Substitutions in a minibinder against an HTH marR-type domain-containing protein

The target was an HTH marR-type domain-containing protein.

Target sequence: MTNSVPSPRAQLSSGLLVAARQWQRLADQAFAEFGLSSACTGPLLMIGRSGGGIRQVALAQQLGMEGPSLVRLLDKLCAQALVRREADSSDRRANQLWLTDAGQTLVGRIEIRLDALRAEVFGALSEAQVQVVLTLWEQIAQAHARLSQSD

Starting binder sequence: MALSPEEAREVFREEAREAARLGRGDKALSGMSPEELEREFGEAVGGAGLTPEQARRAFDLALYNAEQALNPNAEVFLQQLRITVKVYREQ

The two are predicted to dock like this:
């Protein structure tokens, strides 16, 4: 009899989707004072973490995002003076994306707020409990890689 | 109270050892000697008015952010660290 085994696996998949949306709402609430939507936060944080200018194509690939959608978000970030575009010295047709000084300060505040949110939400979990969840995410990533490989 | 540069270096040593125990930091702390990175951490954090707990959180957050970078290395770690320290000082 395997009736109970399929039920827990179904709960994992549906629960993951619900939890992701709930986490997003918590993040949106936490960032309301910064005037930044969750849609802009991913791009902003990744530009900040790049260690140097990142090309827009590379950013889109890292975010799993279509180019036109990313352009709209970058235009918003540029209009807010958080991001600037700079011509790549090695390829004038490829712009690099950089944080402004204001963007760096905002990213720093966001990162500290995220750290506090993670402590608030996940702080009661043991290291072992966290590791089990990380293993789940690794299994999904591996399956995605295998099943997405085709001619 | 506020950490001295040497007390900040001690925080770095403790946190780097814990990171290594957890299998973290191989890439994000690479590209610079451990001695130079410890010194840079001590200079960035020491005398900045951070408590020991703030220094530990700054290390962990900088490591996490550097691990998410396209090209993780010690320079990205230090860049992230300096931003975090600056924000703590302004609070």
């Amino acid at each position: 009899m395997t009736n109970s085994v399929p039920s827990p696996r179904a709960q994992l998949s549906s629960g993951l989707l619900v939890a992701a949306r709930q986490w997003q709402r918590l993040a949106d609430q936490a960032f309301a004072e910064f005037g930044l939507s969750s849609a802009c936060t991913g791009p902003l944080l990744m530009i900040g973490r790049s260690g140097g200018g990142i090309r827009q194509v590379a950013l889109a690939q890292q975010l799993g995002m279509e180019g036109p959608s990313l352009v709209r978000l970058l235009d918003k970030l540029c209009a807010q003076a958080l991001v600037r575009r700079e011509a790549d010295s090695s390829d004038r047709r490829a712009n690099q994306l950089w944080l402004t000084d204001a963007g760096q300060t905002l990213v720093g505040r966001i990162e500290i707020r995220l750290d506090a949110l993670r402590a608030e939400v996940f702080g009661a979990l043991s290291e072992a409990q966290v590791q089990v969840v990380l293993t789940l995410w690794e299994q999904i990533a591996q399956a995605h890689a295998r099943l997405s490989q085709s001619d | 109270m506020a950490l001295s540069p040497e007390e900040a270096r001690e925080v770095f040593r403790e946190e780097a050892r814990e990171a290594a125990r957890l299998g973290r930091g191989d890439k994000a702390l690479s590209g610079m000697s451990p001695e130079e990175l410890e010194r840079e951490f001590g200079e960035a954090v020491g005398g900045a008015g951070l408590t020991p707990e703030q220094a530990r959180r700054a290390f962990d957050l900088a490591l996490y952010n550097a691990e998410q970078a396209l090209n993780p290395n010690a320079e990205v770690f230090l860049q992230q660290l300096r931003i975090t320290v600056k924000v703590y000082r302004e609070q």

All structures and binding outcomes here are a model's in silico predictions, not measurements.

The first candidate carried A69D, at a binder loop alanine that only grazed target R49. It underperformed the starting design in silico by a wide margin. The model could not place it reliably, so contacts offered no explanation, though the loop may tolerate a charge here poorly.

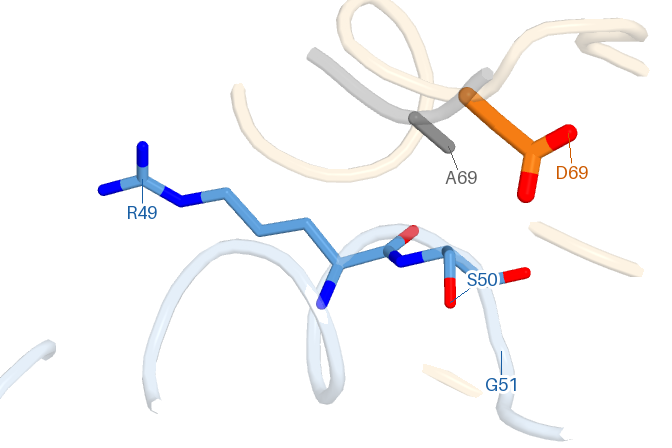
A69D beside target R49, S50 and G51, with the old side chain gray, the new one orange and target residues blue. In every panel, a dashed line is a polar contact in that particular model; the text counts only contacts that most of the models share.

Q80K changed a glutamine in binder helix 4 that hydrogen-bonded to the backbone of target G48. It was expected to help, and this candidate became the incumbent, the design to beat. Lysine kept the bond, and binder K86 gained one to target T105. A charged amine may be a better partner for the backbone carbonyl.

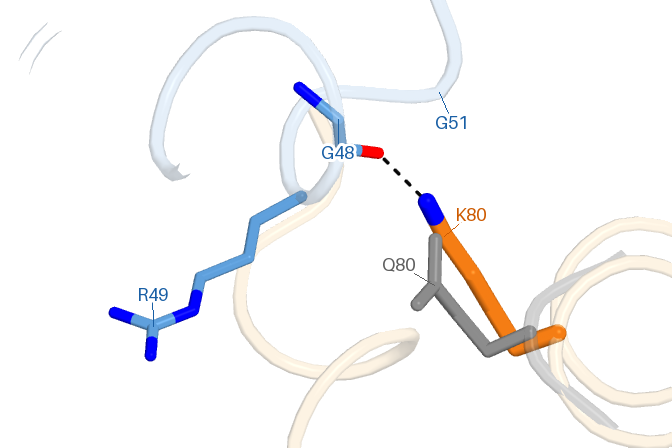
Q80K with target G48, R49 and G51.

Next came A69S/T84F. In the incumbent, binder A69 shared a backbone hydrogen bond with target R49, while T84 in helix 4 rested against target I112. The pair greatly outperformed the incumbent in silico and was carried forward with Q80K. S69 kept the backbone bond, and F84 spread across target G108, E111 and I112. Binder Y64 gained packing against target R49 and binder N65 bonded to target E111, although the K86 bond was lost. The ring probably covered the target helix better than threonine, but this candidate could not separate the two substitutions.

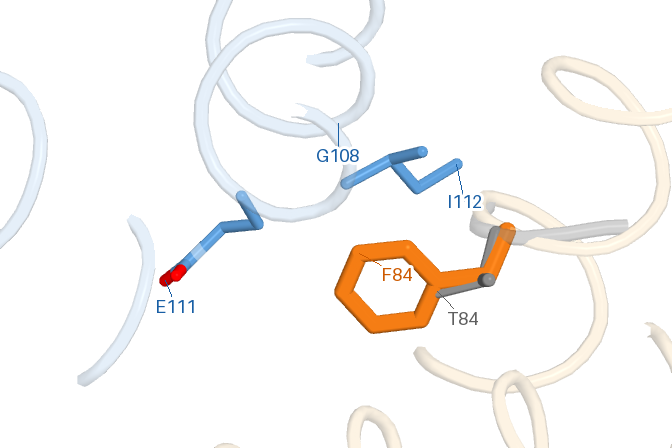
T84F with target G108, E111 and I112.

K80T/Q91V replaced the lysine bonded to target G48 and the binder's terminal glutamine, which brushed target I112. The combination was expected to hurt and was dropped. Neither new residue held a steady contact, and binder L61 and N65 lost their contacts with target E111, despite a new salt bridge from binder E90 to target R109. Threonine may have been too short to reach the target backbone.

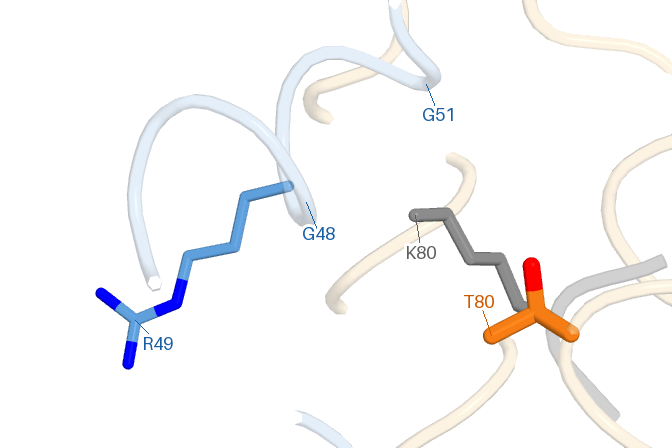
K80T with target G48, R49 and G51.

R21Y/K80V changed the same lysine along with R21 in binder helix 1, which formed a salt bridge with target E127. This candidate underperformed severely in silico. No dependable bound structure emerged. Tyrosine lacks arginine's charge and valine's side chain cannot hydrogen-bond, so either loss could have contributed.

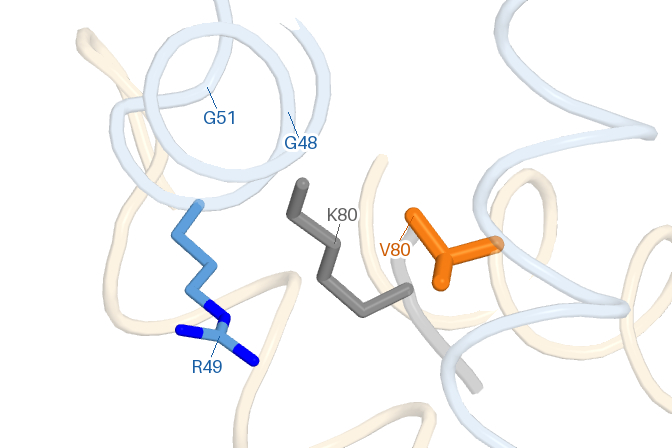
K80V with target G48, R49 and G51.

In R21H/N65E, the arginine paired with target E127 was exchanged together with N65 in binder helix 3, which hydrogen-bonded to target E111. These substitutions were expected to hurt greatly. H21 made no lasting contact, E65 sat against the like-charged target E111, and binder L61 and L70 each lost some packing. Giving up an attraction while adding a repulsion was the likely cause.

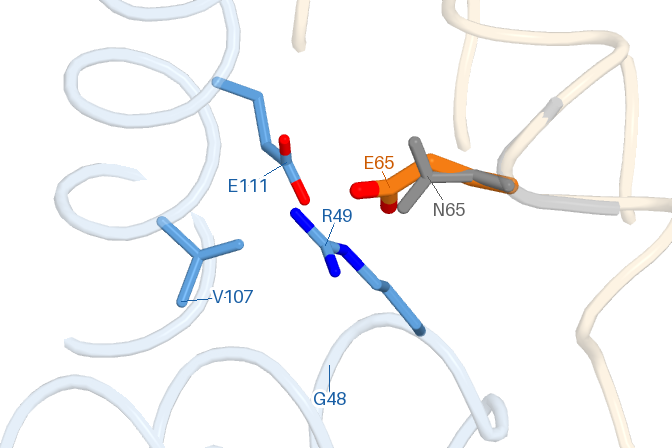
N65E with target G48, R49, V107 and E111.

R57H/L61H altered binder helix 3, where R57 formed a salt bridge with target D115 and L61 lay against target E111, I112 and D115. In silico, it underperformed the incumbent by a large margin. Its placement was too uncertain to read contacts from, but histidine, polar and mostly neutral, plausibly replaced neither the arginine's charge nor the leucine's hydrophobic surface.

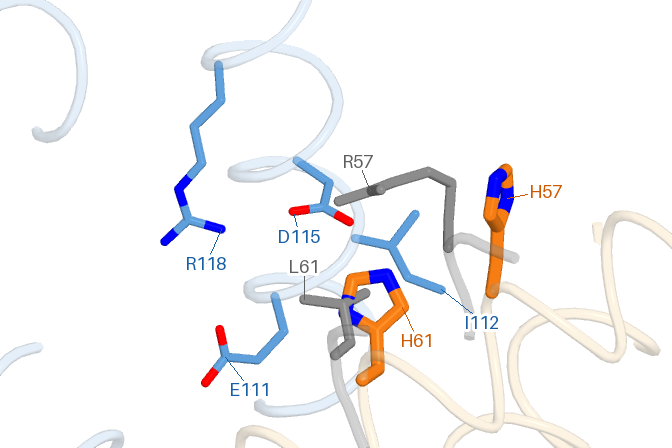
R57H/L61H with target E111, I112, D115 and R118.

F84H stood alone, changing the binder ring that covered target G108, E111 and I112. It was expected to hurt badly. Histidine only skimmed those residues, and binder N65 lost its bond to target E111. This single substitution showed that phenylalanine mattered to the prediction, probably because a larger, nonpolar ring suits the surface offered by a glycine and an isoleucine.

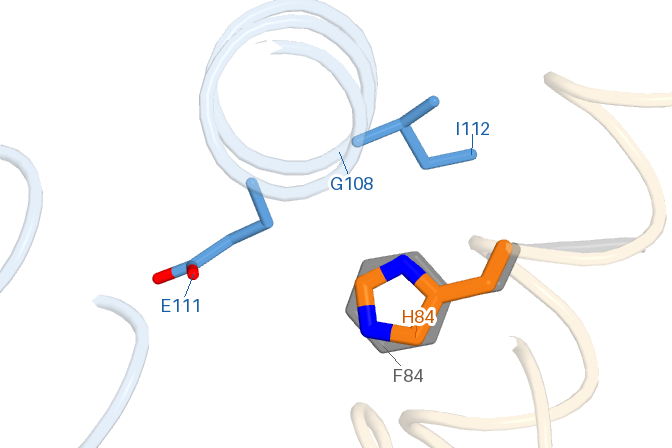
F84H with target G108, E111 and I112.

The next candidate was L70V/Y88W. Binder loop residue L70 shared a backbone hydrogen bond with target S50 and leaned on target I54, while Y88 in helix 4 met target I112. The pair underperformed heavily in silico. V70 kept the backbone bond but no longer reached I54, and W88 still touched I112. Valine's shorter reach, tryptophan's bulk or both may have been responsible.

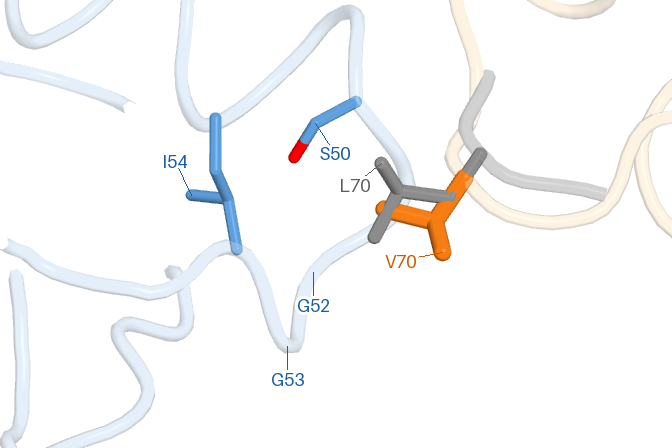
L70V with target S50, G52, G53 and I54.

N65E/L70Q replaced the asparagine bonded to target E111 and the leucine touching target S50 and I54. Together they were expected to hurt. Q70 kept the backbone bond and added hydrogen bonds to the backbone of target S50 and G52, but gave up I54. E65 lay against target R49 and, again, E111. The added bonds apparently did not offset the charge repulsion and lost packing.

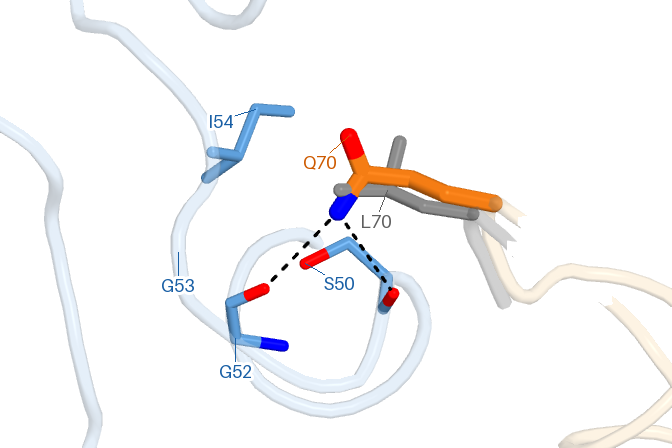
L70Q with target S50, G52, G53 and I54.

L70Y/F84T changed that leucine again and returned F84, which spanned target G108, E111 and I112, to threonine. The candidate underperformed sharply in silico. Y70 kept the backbone bond and packed against target S50 and I54, whereas T84 reached only I112, and binder Y64 and N65 lost the contacts they had gained with A69S/T84F. That pattern pointed to the missing phenylalanine, although a cost from tyrosine could not be excluded.

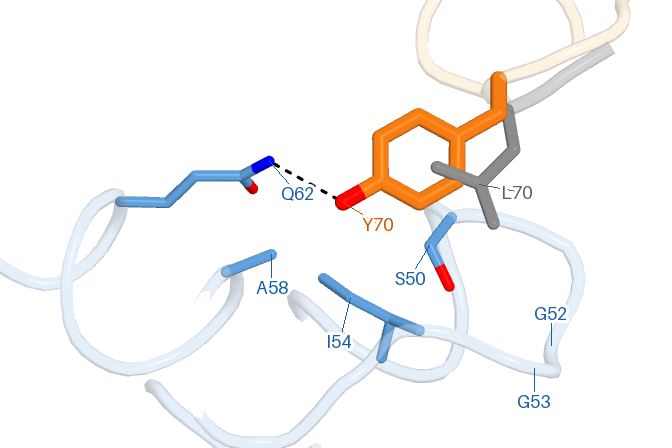
L70Y with target S50, I54, A58, Q62 and nearby glycines.

L70I exchanged the leucine beside target S50 and I54 for its isomer. It performed about level with the incumbent in silico, so leucine stayed. I70 preserved the backbone bond and the I54 contact and also packed against S50. A hydrophobic side chain of equal size seemed to do the same job.

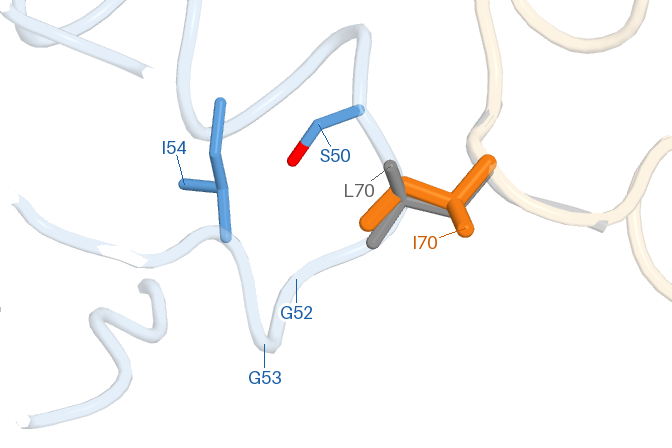
L70I with target S50, G52, G53 and I54.

Y88I replaced the binder tyrosine resting on target I112. This substitution was expected to hurt considerably. Isoleucine hardly reached I112, and binder L61, Y64 and N65 lost contacts with target E111 or R49. Tyrosine's reach may have helped seat the neighboring binder helix as well, which hydrophobicity alone did not achieve.

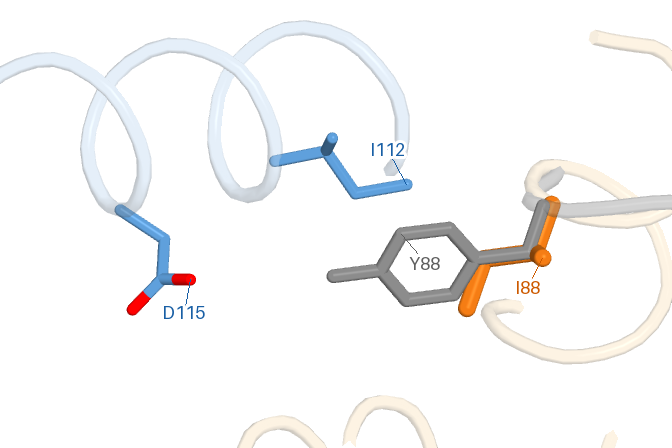
Y88I with target I112 and D115.

K80N/F84H changed the lysine bonded to target G48 and the ring over target G108, E111 and I112. It underperformed the incumbent in silico. N80 bonded to the backbone of target R49 instead, and H84 again made only glancing contact. Binder Q79 gained packing against target G51, while binder Y64 and Q68 lost theirs against R49. The setback was smaller than with F84H alone, suggesting that asparagine partly compensated and that lysine was not preferable in every setting.

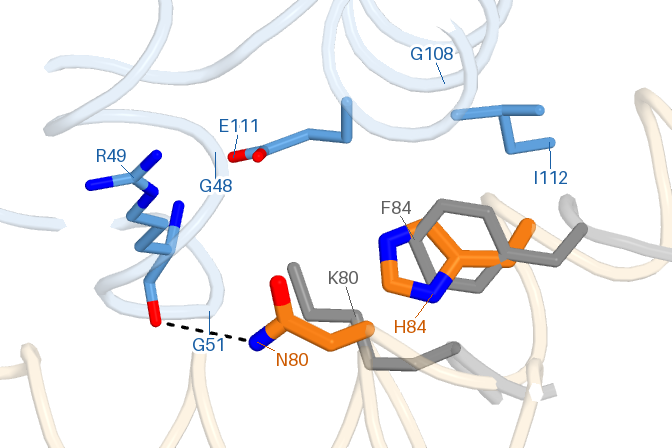
K80N/F84H with target G48, R49, G51, G108, E111 and I112.

F84R/Y88R replaced both binder rings that lay against target I112. The pair was expected to hurt severely. The model found no convincing bound arrangement, plausibly because charged side chains are costly to bury against a hydrophobic patch, even with acidic residues nearby.

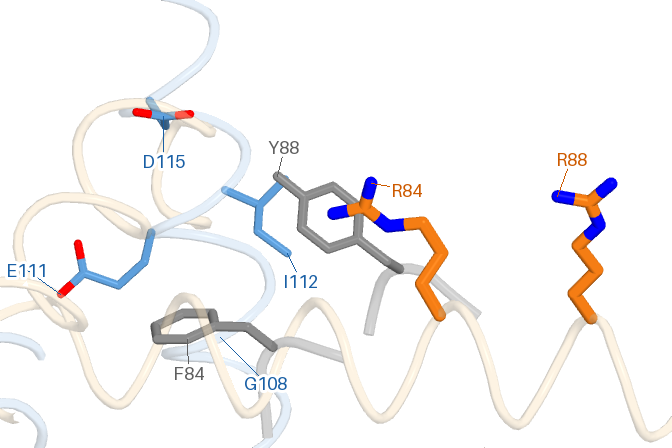
F84R/Y88R laid onto the incumbent's pose, with target G108, E111, I112 and D115.

The best design overall carried A69S/Q80K/T84F. It far outperformed the starting design in silico, and its interface was predicted with confidence.

Final binder sequence: MALSPEEAREVFREEAREAARLGRGDKALSGMSPEELEREFGEAVGGAGLTPEQARRAFDLALYNAEQSLNPNAEVFLQKLRIFVKVYREQ

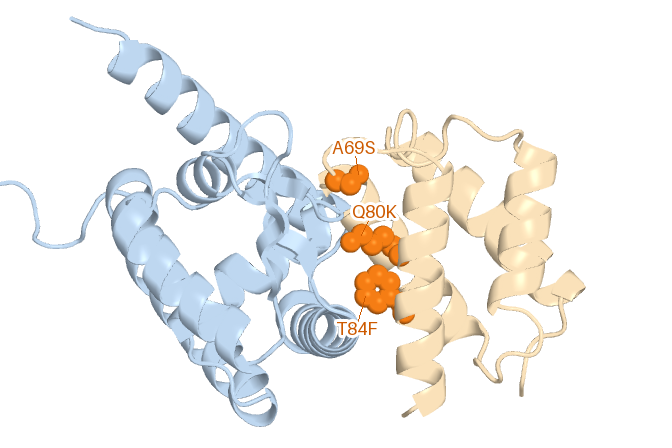
The final complex, with the target pale blue, the binder pale orange and side chains that differ from the start as orange spheres.

The predictions favored a binder that covered the target helix around G108, E111 and I112 with phenylalanine at position 84 and tyrosine at 88, alongside binder L61 and V87. Along target G48 to I54, they favored a hydrogen-bond donor able to reach the backbone from binder position 80, lysine in the best design, a small neutral residue at 69, and leucine or isoleucine at 70. They also favored keeping binder R21, R57 and N65 opposite target E127, D115 and E111, respectively, though these positions were only changed in combinations. The choices to avoid were small, polar or charged residues at binder position 84, a shorter side chain at 88, aspartate at 69 and, probably, glutamate at 65.